# An isoleucine beside a basic helix: recognizing a YhbY family protein

An isoleucine stands out on one face of the YhbY family putative RNA-binding protein from Bombilactobacillus. It lies on a strand just before a glycine, and a nearby helix carries a row of lysine and arginine side chains. A helical minibinder addresses both surfaces.

Target: MLNKQQQRFLKKRAQKLPASLQIGKNGLAVTNLEQLQQQLNNQELVKVSVLQNAIVSPIDVITAVQNFDRRILKIQAIGRVIVFYKRAPQKAKRNLSLEVDQIR

Starting binder: NRLAKFMRIAARLLRRYYPGGEFTDEDVEDVVDAAQILVEDQEGVELTEEEMRRFRRRFRRYVRRLRRLLRRLQ

Computed backbone of the complex, before any changes:
């Protein structure tokens, strides 16, 4: 669970983060969820854009992502842009989460 | 001055990302947080908790007025 200062830190880091995953008309296929999970396992913070042609809403995406991997946290959702955070399971990939852990 | 900048940015985010006027209280809080970060980046300083309490209160008042207006236009 992230405290208020940790969430603020992640929201600031996410501000300049480009969207690295787009959810379009093929949206919530398992391959998209696996792709998001893989990016999070490596980068720990991922910005997702739900395209206008998507058959799913941003809320549907958040729900599906969290059901797929309960370790994925929603940090921010504004309009059709969603930021997710996950502590990498491999210690060698934990760069952002180590910074987050130092914030009280 | 910072309040005016915050209000302009927050209102712009709300209109840009929620053009249909459908947004939850959680959406509003995400907009407030995003506006705070943008103002802080532009000003080069962090806003105090006191300032943010005032800004959030003012923006919530704006949102209440906006929601009432949108309901009347239905």
């Amino acid at each position: 669970m992230l405290n208020k200062q940790q969430q603020r830190f992640l929201k600031k880091r996410a501000q300049k983060l480009p969207a690295s995953l787009q959810i379009g008309k093929n949206g919530l296929a398992v391959t998209n969820l696996e792709q998001l999970q893989q990016q999070l396992n490596n980068q720990e913070l991922v910005k997702v854009s739900v395209l206008q042609n998507a058959i799913v809403s941003p809320i549907d995406v958040i729900t599906a992502v969290q059901n797929f991997d309960r370790r994925i946290l929603k940090i921010q959702a504004i309009g059709r842009v969603i930021v997710f955070y996950k502590r990498a399971p491999q210690k060698a990939k934990r760069n952002l989460s180590l910074e987050v852990d130092q914030i009280r | 001055n910072r309040l005016a900048k915050f209000m302009r940015i927050a209102a712009r985010l709300l209109r840009r990302y929620y053009p249909g006027g459908e947004f939850t209280d959680e959406d509003v809080e995400d907009v407030v947080d995003a506006a705070q970060i943008l103002v802080e980046d532009q000003e080069g300083v962090e806003l105090t908790e006191e300032e943010m309490r005032r800004f959030r209160r003012r923006f919530r008042r704006y949102v209440r007025r906006l929601r009432r207006l949108l309901r009347r236009l239905q």

All structures and binding outcomes here are computed predictions, not measurements. Each design is built on the best so far, called the working design, and compared with it.

## The binder's second helix

The first design combines A34E, E40L and E46R. Binder A34 grazes target Q15, Q76 and I78, E40 forms a salt bridge with target R8, and E46 brushes target R8 and K12. The combination underperforms in silico and is dropped. No reliable pose emerges, and the three changes cannot be judged separately.

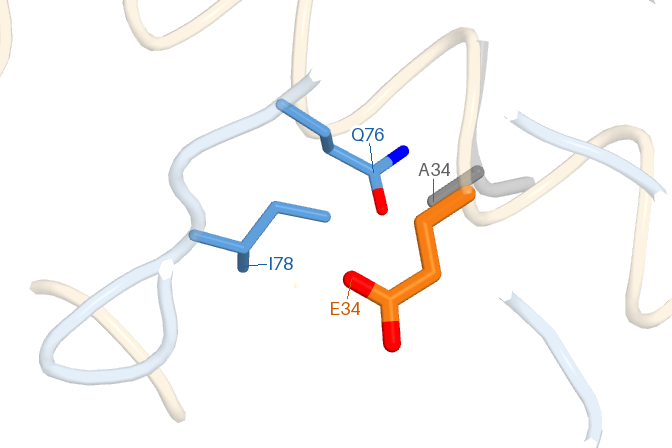
A34E laid onto the earlier pose near target Q76 and I78, with the old side chain gray, the new one orange and target residues blue. Throughout, dashed lines are the polar contacts of just the one model drawn; the text counts only contacts that most of the models share.

D27S replaces an aspartate that only skims target A77. This design outperforms its parent in silico and becomes the working design. Serine makes no lasting contact, while binder D30 now rests against target Q76. Removing a charge may help that neighbor settle, though the contacts offer little explanation.

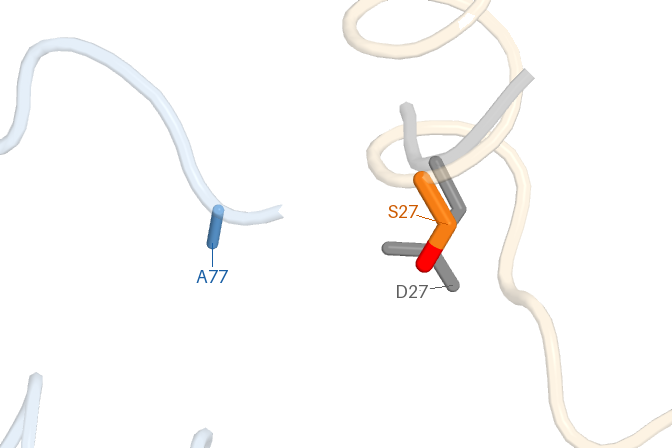
D27S beside target A77.

Next come D30I and L38A. Binder D30 pairs with target K74, lies against Q76 and A77, and hydrogen-bonds to the A77 backbone; L38 grazes target Q15. Predicted binding is about level, so neither change is kept. I30 packs against target I78 and binder D41 pairs with target K12, perhaps offsetting lost polar contacts.

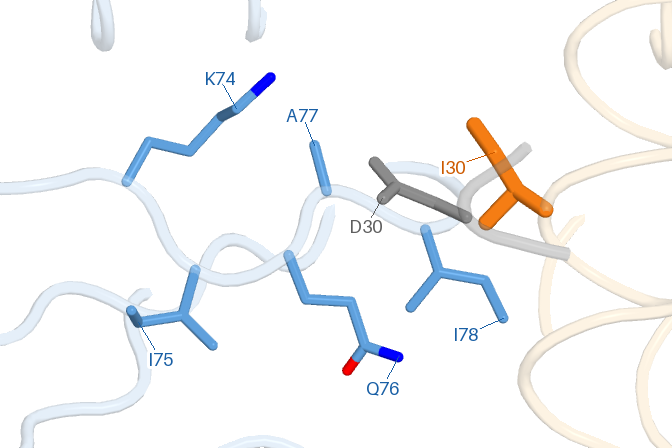
D30I along target residues K74 to I78.

E40Y puts an aromatic ring in place of the glutamate paired with target R8. It underperforms in silico by a wide margin and is discarded. The model finds no convincing pose, suggesting that tyrosine cannot stand in for the negative charge.

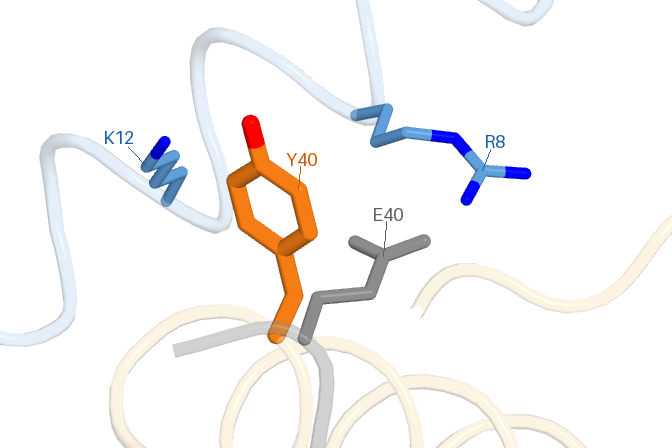
E40Y near target R8 and K12.

## Along the strand and the basic helix

Y17I and I37A alter both sides of the interface. Y17, in the binder's first helix, covers target I78 and G79, while I37 lies across target K11, K12 and Q15. In silico the pair badly underperforms and is set aside. Its placement is uncertain. Alanine would cover less of the lysines' hydrocarbon stems, but either change could be responsible.

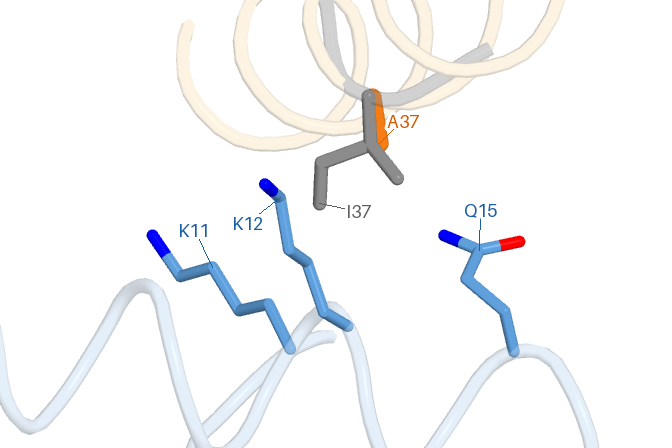
I37A facing target K11, K12 and Q15.

A34N enlarges the alanine at the fringe of target Q15, Q76 and I78. The design underperforms in silico and goes no further. Asparagine hydrogen-bonds to both glutamines and touches I78, but binder D30 loses its bond to the target backbone and I37 leaves target K12. The new hydrogen bonds may not repay the cost of burying a polar amide.

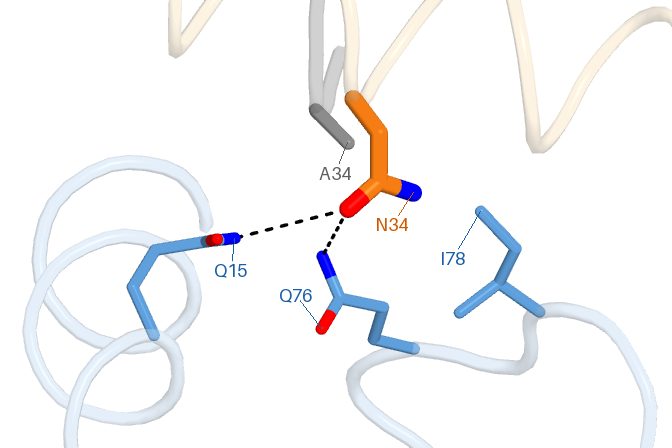
A34N among target Q15, Q76 and I78.

E40R reverses the charge of the binder's partner for target R8. It underperforms heavily in silico and is not retained. With no dependable pose to inspect, repulsion between arginines is a plausible cause, on top of the missing salt bridge.

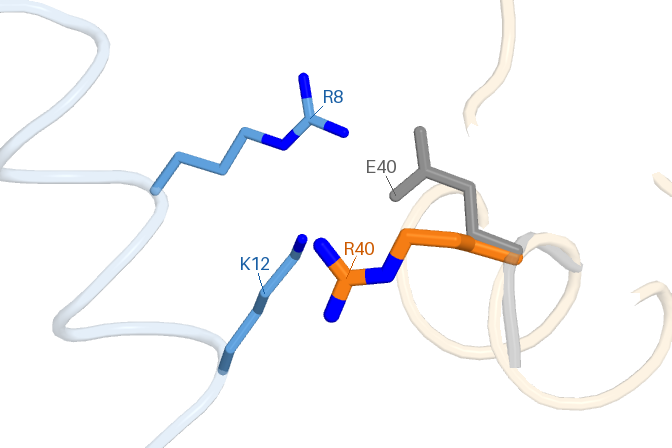
E40R laid onto the earlier pose near target R8 and K12.

Another design joins Y17D with D33E. Binder Y17 sits on target I78 and G79, and D33 both packs and pairs with target K11. Here too the design underperforms sharply in silico and is abandoned. No clear pose results. A carboxylate may suit I78 poorly, or the longer acid may fit K11 badly.

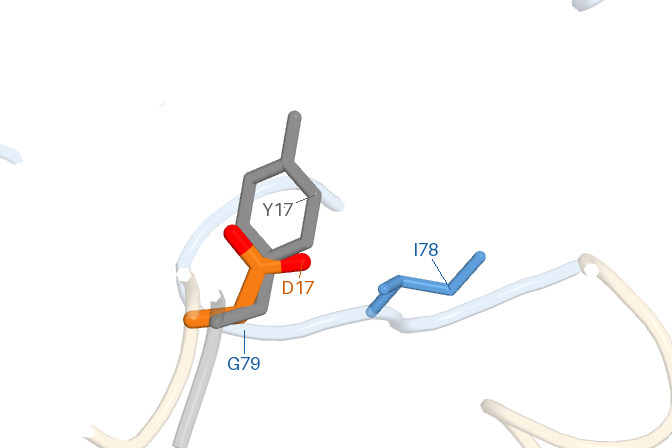
Y17D beside target I78 and G79.

Y17S, D30T and E40P replace, respectively, the ring over target I78 and G79, the acid bound to target K74 and the strand, and the partner of target R8. Together they severely underperform in silico, and none is kept. The binder has no settled position. Losing the acid at 40 could suffice, and proline may also distort the helix.

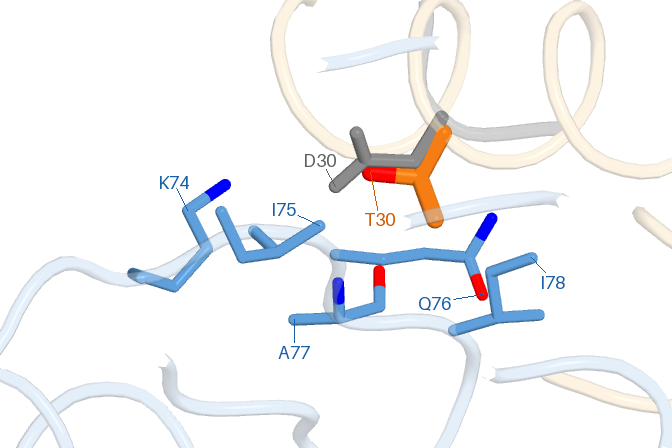
D30T laid onto the earlier pose along target K74 to I78.

I37D and E40D put aspartates where the binder covers target K11, K12 and Q15 and pairs with R8. The result underperforms greatly in silico, leaving the working design in place. It lacks a trustworthy pose despite the added negative charge. Nonpolar cover at 37, reach at 40, or both probably matter.

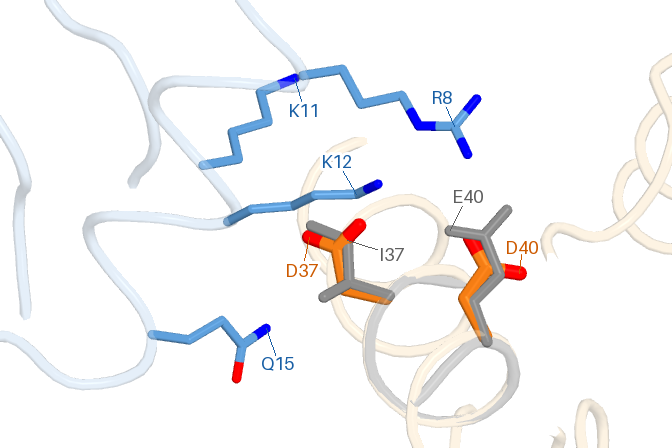
I37D and E40D laid onto the earlier pose against target R8, K11, K12 and Q15.

## The binder's loop and the middle of the site

E46D shortens a loop glutamate that, in the working design, pairs with target K12. Performance in silico is essentially unchanged, and glutamate stays. The aspartate pairs with target R8 instead, so the loop apparently can trade one basic partner for another.

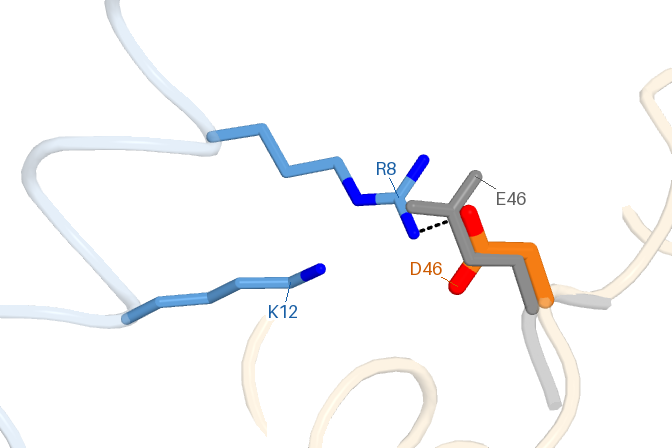
E46D near target R8 and K12.

A34V adds two methyl groups where alanine just reaches target Q15, Q76 and I78. Valine outperforms alanine in silico and is carried forward. It packs against Q76 and I78, and binder L13 also meets I78, although D30 loses its bonds to target K74 and A77. Asparagine brought similar contacts with I78, so valine's nonpolar character probably makes the difference.

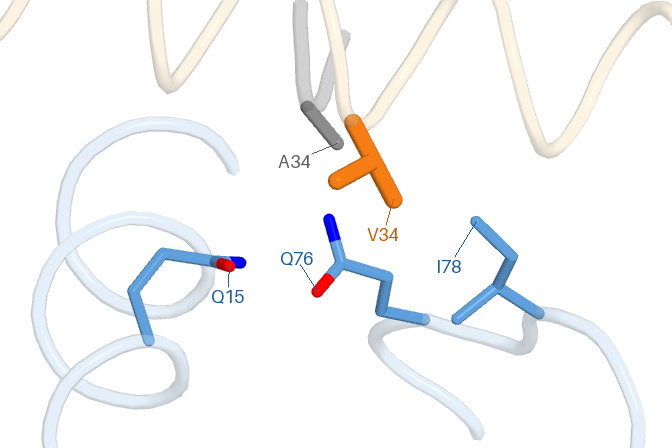
A34V among target Q15, Q76 and I78.

I37L comes with E46P. Binder I37 spans target K11, K12 and Q15, and E46 now leans on and pairs with target R8. This design markedly underperforms in silico and is dropped. Leucine contacts R8 and K11 instead, while proline holds no target residue. Altered packing, the lost acid or a stiffer loop could each contribute.

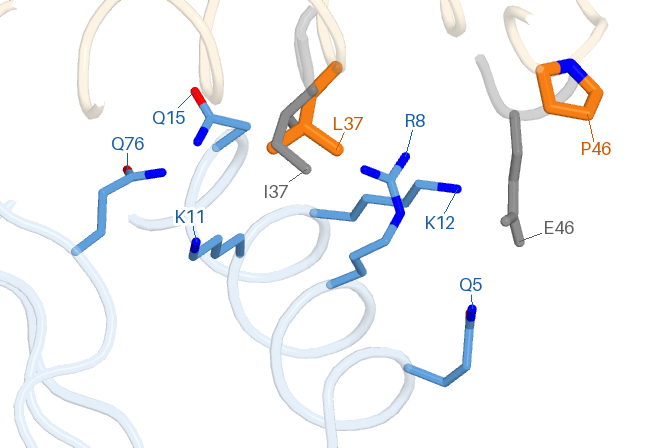
I37L and E46P with target R8, K11, K12, Q15 and nearby residues.

## The flanking helices and the edges of the site

Y17A removes the ring lying on target I78 and G79, and F55Y changes a third-helix residue with no regular target contact. The pair outperforms the working design in silico and replaces it. The pose shifts: A17 still touches I78, Y55 stays off the target, binder E26 and D30 pair with target K74, and D30 also reaches target K11. A smaller residue may permit this seating, but neither change is tested alone, and the earlier serine came with other changes.

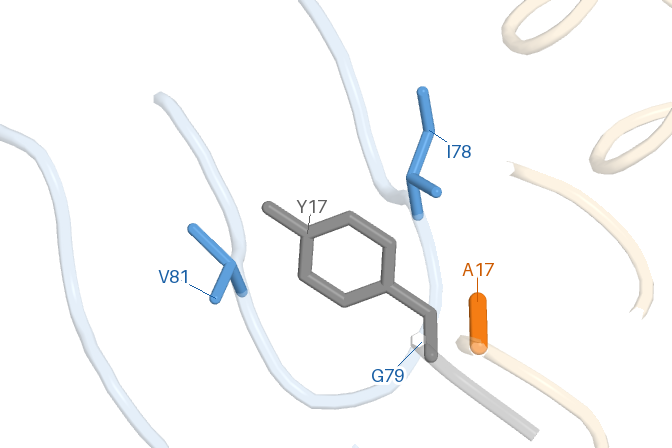
Y17A near target I78, G79 and V81.

I9V, R15I and D41E change binder residues that have no persistent contact with the target. The design performs much like its parent in silico and is not adopted. V9 and I15 remain off the interface and E41 merely brushes target K16, consistent with the lack of effect.

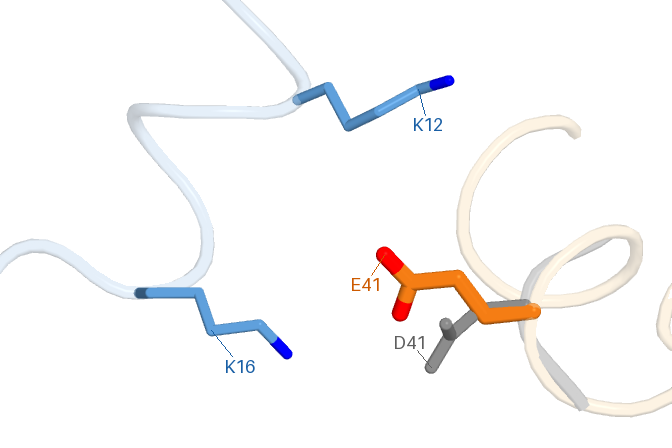
D41E near target K12 and K16.

D41E returns with V32I and Q36E. Of the old binder residues, only Q36 reaches the target, grazing R8. All three changes are kept, as the design outperforms its parent in silico. E36 forms a salt bridge with R8, which binder I37 now also touches, although binder R56 nears the like-charged target K4. With I32 off the interface and E41 only skimming target K16, the new bridge is the likeliest cause, though it is not isolated.

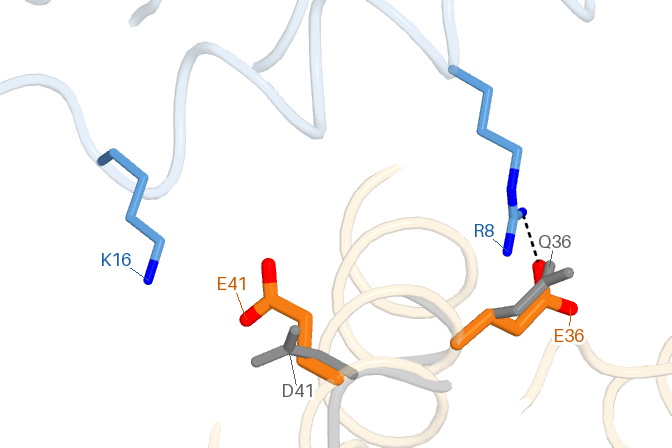
Q36E and D41E with target R8 and K16.

V31Y enlarges a second-helix valine that packs against target I78. In silico it underperforms by a large margin, so valine stays. Tyrosine still touches I78 and hydrogen-bonds to the target G79 backbone, but binder Y18 loses its packing on I78 and its backbone bonds to A77 and G79. The new ring appears to crowd out Y18.

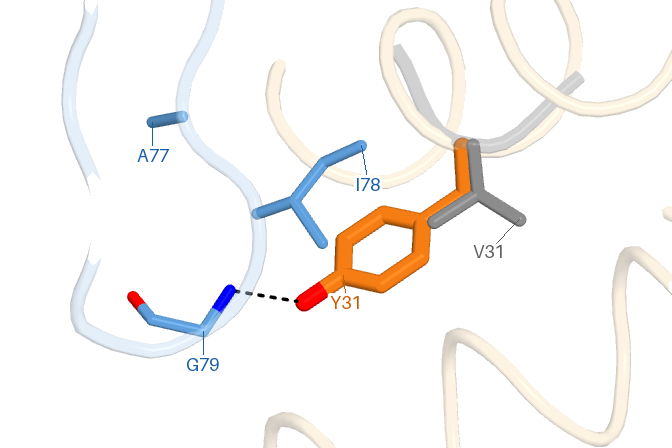
V31Y beside target A77, I78 and G79.

## The whole interface

The best design carries Y17A, D27S, V32I, A34V, Q36E, D41E and F55Y. It far outperforms the starting binder in silico, and its interface is predicted with confidence.

Final binder: NRLAKFMRIAARLLRRAYPGGEFTDESVEDVIDVAEILVEEQEGVELTEEEMRRYRRRFRRYVRRLRRLLRRLQ

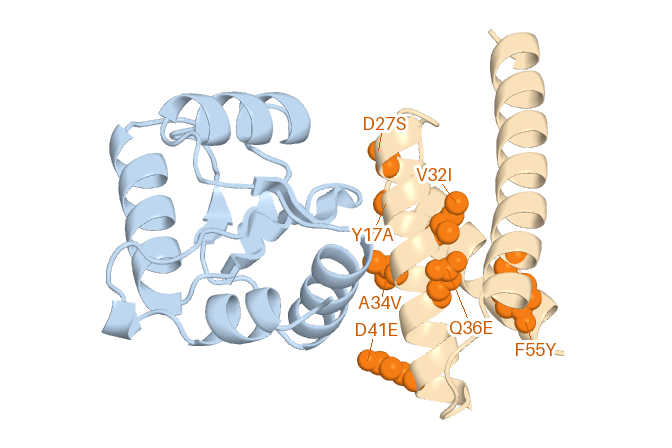
The final complex, with the target pale blue, the binder pale orange and side chains that differ from the start as orange spheres.

Around target I78, the predictions favor compact nonpolar side chains, as in binder A17, V31 and V34, with room for Y18 to hydrogen-bond to the target backbone at A77 and G79. A bulky ring at binder position 31 and a polar amide at 34 are disfavored.

Along the basic helix, they favor well-placed acids: binder E36 and E40 for target R8, and D33 for target K11. Binder E26 and D30 serve target K74, although the acid at 30 appears replaceable. Binder I37 supplies nonpolar cover for the stems of target R8, K11 and K12.

Above all, the predictions favor keeping glutamate at binder position 40, since every design that replaces it loses its pose. Isoleucine at 37 also seems worth keeping, though its replacements all come with other changes. Extra negative charge or new hydrogen bonds do not ensure better predicted binding when they displace contacts that already fit.